How does a protein grip a surface that is oily in one place and charged in the next? This site, on a helix-turn-helix domain-containing protein from Clostridium, sets aromatic and aliphatic side chains on helices beside a loop rich in carboxylates. A binder must cover the former without stranding the latter away from water or a polar partner.

The target: MSKVLFLRRGYAIPQELVADKLGISRKTLRKKEKGEGDFTKSEMIAYTDILKNYDPELTVDEIFFN

The starting binder, a nanobody (VHH): QVQLVESGGGLVQAGGSLRLSCAASGFTFSRRAMHWYRQAPGKEREWVAAITAGDGATHYADSVKGRFTISRDNAKNTVYLQMNSLKPEDTAVYYCNVKLRPAPGVFVDYWGQGTQVTVSA

Modelled complex:
Amino acid sequence: MSKVLFLRRGYAIPQELVADKLGISRKTLRKKEKGEGDFTKSEMIAYTDILKNYDPELTVDEIFFN
Amino acid sequence: QVQLVESGGGLVQAGGSLRLSCAASGFTFSRRAMHWYRQAPGKEREWVAAITAGDGATHYADSVKGRFTISRDNAKNTVYLQMNSLKPEDTAVYYCNVKLRPAPGVFVDYWGQGTQVTVSA
């Protein structure tokens, strides 16, 4: 399980919320969370901003690069 | 010590309303998202609602959307669940929850003892 998927499920964040904020379909989000496609830089920033509302100590590096 | 204490449960007729409260301590409440879950007899615990710390955004399970409202009062370290238009299928023990990361790679859920909600036909 990718770290971003682990965190989204852990915080019980609706998939629709993330997809809407990133401007992608739920299907595309599901694929990218599985590692079947890369997040763009703007998507990683937007996703990190969402996660920071649940845990302000999260960083782009922790979520996407470690 | 993280402590979460739910209150406000009870017996109510279908179509009625209840307001649950959860008093929180032992963590920086204003900086953490808060959640409600519920568990009906013989079923797994299911997520109901969340409220974020930052922008105060709220999110709901489809089964309760439009009927339940989550809110928070950071001055009182308290999260609320207003439950309107209650249905018998809402009968469950309702749990307050906070999710913390005490160490890298560690994700811990903290739960209250729960409060019983019973909705009669």

Residues are numbered sequentially along each chain, not by an antibody scheme. Every structure and outcome here is computed, and none has been confirmed by experiment. Each variant is built on and compared with the parent, the best design so far. Edited residues always belong to the binder.

Q: In p.His35Tyr + p.Phe107Thr, CDR1's His35 leaves target Tyr11, and CDR3's Phe107 leaves target Phe6, Gly10 and Tyr11. Is predicted binding better or worse?

A: Worse; it drops, and no reliable pose emerges. Threonine probably covers less of the helix than phenylalanine, though the larger ring at 35 may share the blame.

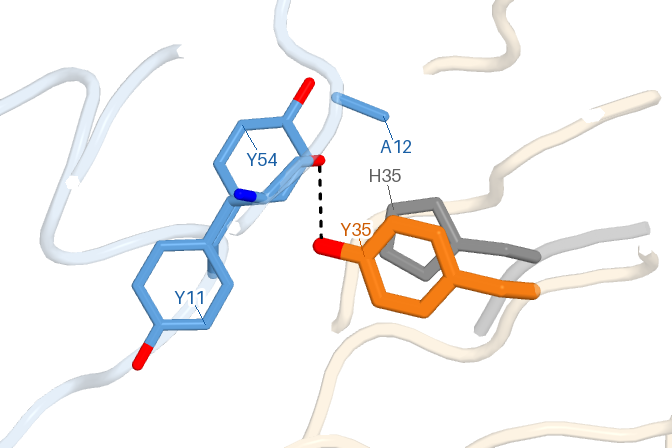
The p.His35Tyr edit near target Tyr11, Ala12 and Tyr54, with the old side chain gray, the new orange and the target blue. In every panel, a dashed line is a polar contact in that particular model; the description keeps to bonds found in a majority of the models.

Q: Take p.Ala33Gly + p.Lys99Asn. Ala33 rests on target Tyr54; Lys99 lies against target Gly10 and Tyr11, hydrogen-bonding to the Gly10 backbone. Is modelled binding diminished?

A: Yes, greatly, and the binder cannot be placed with confidence. Both edits remove nonpolar carbon beside a target tyrosine, which may be the cost.

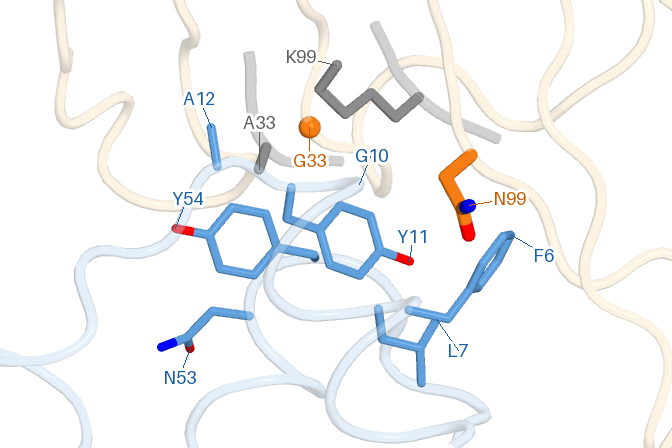
The p.Ala33Gly + p.Lys99Asn edits near target Gly10, Tyr11 and Tyr54.

Q: Arg32, in CDR1, forms salt bridges with target Asp55 and Glu57. How does p.Arg32Lys compare with the parent in predicted affinity?

A: It falls short, with an uncertain pose. The charge is preserved, so charge alone does not seem to decide what suits this position.

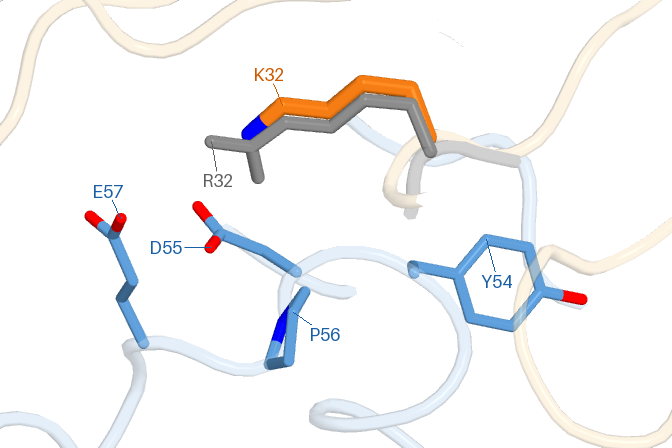
The p.Arg32Lys edit near target Asp55 and Glu57.

Q: Would p.Ala33Trp, replacing the methyl group that meets target Tyr54, be expected to bind better or worse?

A: Worse, with no dependable placement. An indole probably needs more room than this close approach allows.

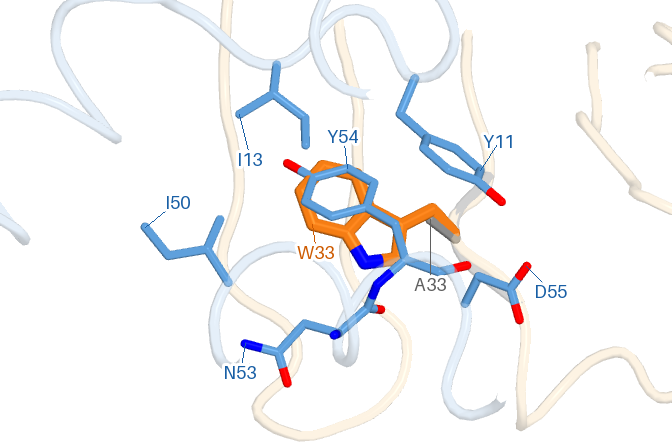
The p.Ala33Trp edit, overlaid on the parent's pose, near target Tyr11, Ile50 and Tyr54.

Q: With p.Arg32Tyr, a phenol replaces the arginine paired with target Asp55 and Glu57. Is computed binding weakened?

A: Yes, severely, and the complex is unresolved. A rigid, bulky ring may fit poorly against this acidic loop.

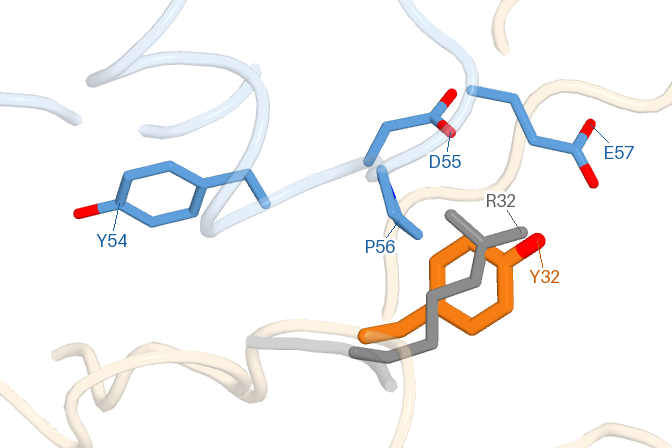
The p.Arg32Tyr edit near target Asp55, Pro56 and Glu57.

Q: How does p.Arg32Gln, which puts an amide in place of that same doubly paired arginine, compare in predicted affinity?

A: It matches the parent closely, and the parent stays. Gln32 only grazes target Tyr54, so the salt bridges appear dispensable. The contacts do not explain why glutamine is tolerated here when lysine is not.

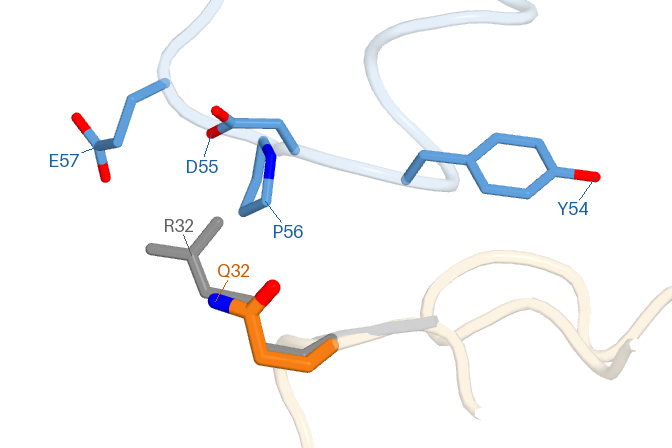
The p.Arg32Gln edit near target Tyr54, Asp55 and Glu57.

Q: Consider p.Lys99Tyr + p.Arg101Leu, both in CDR3. Lys99 meets target Gly10 and Tyr11; Arg101 pairs with target Asp55 and Glu62 and leans on Leu58. Better or worse, by prediction?

A: Far worse, without a trustworthy pose. Leucine cannot pair with carboxylates, a plausible cause, but the tyrosine's own effect is unknown.

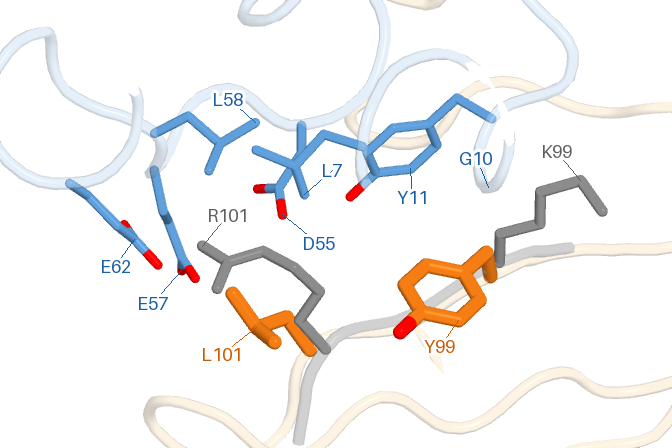
The p.Lys99Tyr + p.Arg101Leu edits, overlaid on the parent's pose, near target Tyr11, Asp55 and Glu62.

Q: CDR2's Gly54 just brushes target Asn53. Does p.Gly54Gln diminish modelled binding?

A: Yes, it does, and the docking becomes uncertain. So faint an original contact offers little explanation; perhaps a long polar side chain finds no partner here.

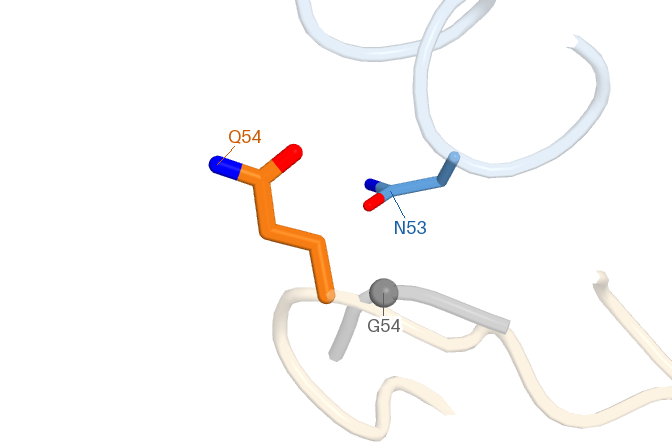
The p.Gly54Gln edit near target Asn53.

Q: Arg31 lies against target Pro56, and Thr52 against target Asn53 and Tyr54. Where does p.Arg31Ser + p.Thr52Ser stand in expected affinity?

A: Below the parent, with no settled pose. Each serine offers less surface for packing, and either could be responsible.

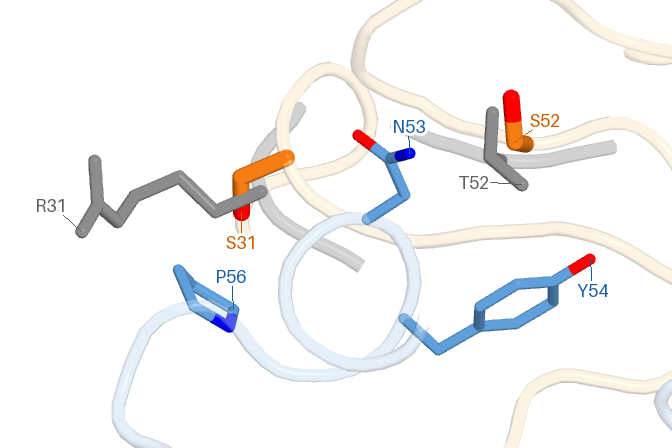
The p.Arg31Ser + p.Thr52Ser edits near target Asn53, Tyr54 and Pro56.

Q: In p.Arg101Val + p.Phe107Arg, the arginine facing target Asp55 and Glu62 goes, as does the ring on target Phe6, Gly10 and Tyr11. Does predicted binding improve or drop?

A: It drops steeply, leaving no credible complex. The chemistry seems reversed, with a hydrocarbon offered to acids and a charge to a nonpolar patch.

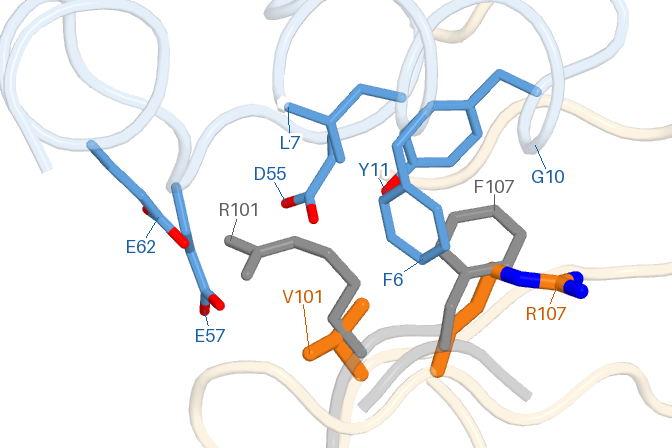
The p.Arg101Val + p.Phe107Arg edits, overlaid on the parent's pose, near target Phe6, Tyr11, Asp55 and Glu62.

Q: Take p.Lys99Phe + p.Gly105Asn. Lys99 touches target Gly10 and Tyr11, with a hydrogen bond to the former's backbone, while CDR3's Gly105 makes no lasting contact. Is computed binding diminished?

A: No; it is greatly enhanced, and this variant becomes the parent. Phe99 gives up the hydrogen bond but covers target Phe6, Gly10 and Tyr11. Asn105 hydrogen-bonds to target Lys3 and makes a backbone hydrogen bond with Glu62. A ring probably suits the nonpolar patch, and an amide its polar rim, though their contributions cannot be separated.

The neighbors adjust too. Binder Ala33 and His35 gain hydrogen bonds to the backbone of target Tyr54 and Tyr11, respectively, and Arg32 now packs against target Asp55. Binder Arg101 trades target Asp55 for Glu57, and Phe107 moves off target Gly10 and Tyr11.

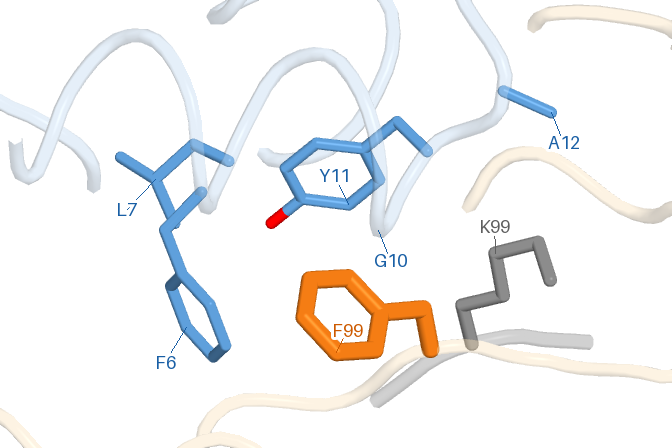
The p.Lys99Phe edit near target Phe6, Gly10 and Tyr11.

Q: Arg101 now bridges target Glu57 and Glu62, and Asn105 bonds to target Lys3 and Glu62. How does p.Arg101Lys + p.Asn105Ile compare in predicted affinity?

A: It falls far short, and its pose is unreliable. Lysine may span two carboxylates less well than arginine, and isoleucine's side chain cannot hydrogen-bond.

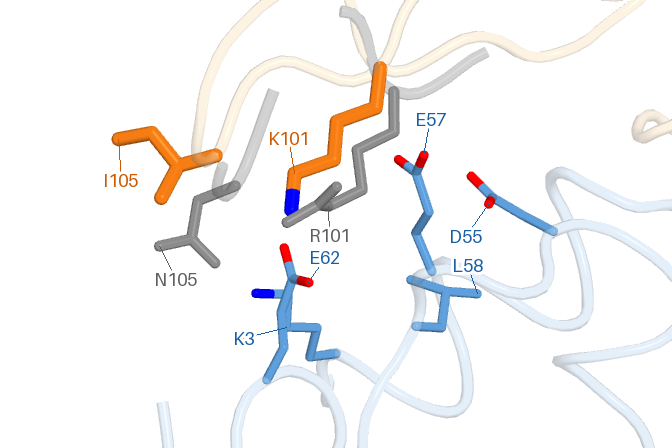
The p.Arg101Lys + p.Asn105Ile edits, overlaid on the parent's pose, near target Lys3, Glu57 and Glu62.

Q: His35 packs and hydrogen-bonds with target Tyr11, and the binder's own Asp55, in CDR2, does both with target Asn53. Is p.His35Pro + p.Asp55Ser expected to bind better or worse?

A: Much worse, with no convincing placement. Proline cannot donate a hydrogen bond and may distort the binder's strand, while serine may not reach target Asn53.

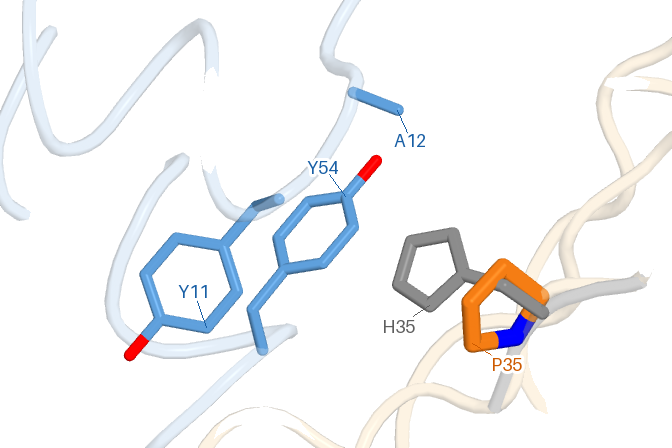
The p.His35Pro edit, overlaid on the parent's pose, near target Tyr11, Ala12 and Tyr54.

Q: In p.Asp55Glu + p.Phe107Ser, that binder aspartate on target Asn53 lengthens, and the ring now against target Lys3, Phe6, Leu7 and Leu58 goes. Is modelled binding reduced?

A: Yes, sharply, and the pose is in doubt. Serine likely leaves the nonpolar surface uncovered, and glutamate may overshoot its partner.

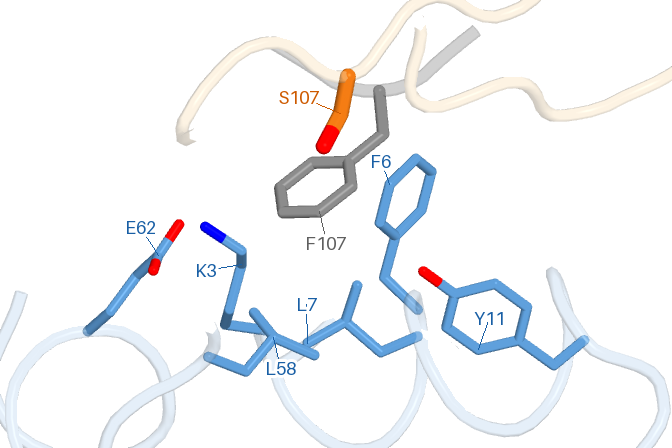
The p.Phe107Ser edit near target Lys3, Phe6, Leu7 and Leu58.

Q: How does p.Phe107Tyr, adding a hydroxyl to the ring on target Lys3, Phe6, Leu7 and Leu58, compare in predicted affinity?

A: It outperforms the parent and replaces it. Tyr107 keeps target Phe6 and Leu7, lets go of Lys3 and Leu58, and hydrogen-bonds to Glu62, while binder Arg101 picks up target Leu58. Tyrosine seems to suit the boundary between oily and acidic surfaces, serving both with one side chain.

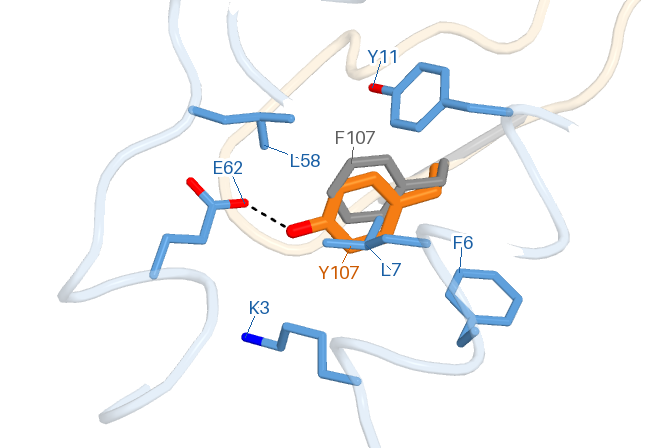
The p.Phe107Tyr edit near target Phe6, Leu7 and Glu62.

Q: Consider p.Arg32Lys + p.Gly54Val. Arg32 pairs with target Asp55 and Glu57, and Gly54 now shares a backbone hydrogen bond with target Asn53. Is predicted binding better or worse?

A: Better; it improves, and both edits carry forward. Lys32 keeps only target Asp55. Val54 retains the backbone bond and adds packing on target Asn53 and Pro56, though binder Asp55 loses its backbone bond to Asn53. Compact nonpolar bulk may succeed where glutamine did not. Lysine alone hurt an earlier parent, which points toward valine, but the background has changed, so the credit remains uncertain.

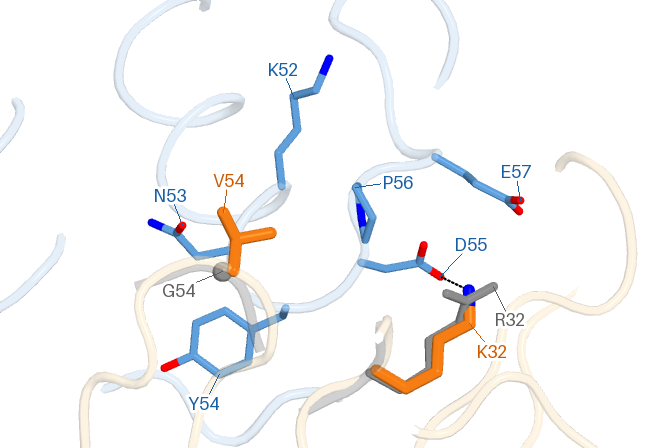
The p.Arg32Lys + p.Gly54Val edits near target Asn53, Asp55, Pro56 and Glu57.

Q: Arg101 pairs with target Glu57 and Glu62; Tyr107 covers target Phe6 and Leu7 and bonds to Glu62. Does p.Arg101Phe + p.Tyr107Arg diminish computed binding?

A: Yes, heavily, and no firm pose results. The binder still has a ring and a charge, but each probably faces the wrong kind of surface.

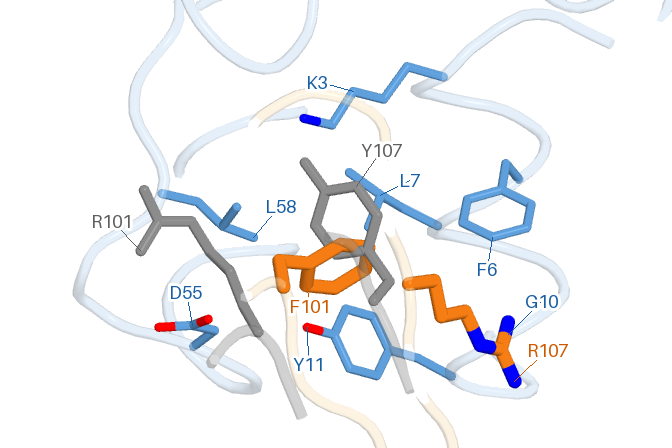
The p.Arg101Phe + p.Tyr107Arg edits, overlaid on the parent's pose, near target Phe6, Leu7, Asp55 and Leu58.

The best design overall carries p.Arg32Lys + p.Gly54Val + p.Lys99Phe + p.Gly105Asn + p.Phe107Tyr. It has a confidently modelled interface and is predicted to bind far better than the start.

Its sequence: QVQLVESGGGLVQAGGSLRLSCAASGFTFSRKAMHWYRQAPGKEREWVAAITAVDGATHYADSVKGRFTISRDNAKNTVYLQMNSLKPEDTAVYYCNVFLRPAPNVYVDYWGQGTQVTVSA

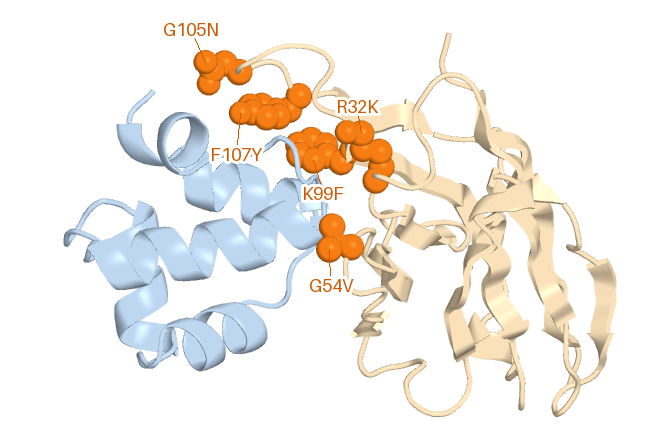
The final complex, with the target pale blue, the binder pale orange and the changed side chains as orange spheres.

So what does this target want? The predictions favor aromatic cover for its Phe6, Leu7, Gly10 and Tyr11, supplied by binder Phe99 and Tyr107, with polar partners at the rim: Tyr107's hydroxyl for target Glu62 and Asn105 for target Lys3. They favor binder Arg101 between target Glu57 and Glu62, although it is never replaced on its own.

Along target Asn53 to Pro56, the favored design fits closely through binder Ala33, Thr52 and Val54, backbone hydrogen bonds, and the binder's Asp55 bonding to target Asn53. Binder His35 holds target Tyr11. Position 32 accepts arginine or glutamine in the starting design, and lysine in the final one.

The predictions disfavor large rings at binder positions 32 and 33 and glutamine at 54. On the evidence of paired edits, they also advise against small or charged side chains at 107 and nonpolar ones at 101.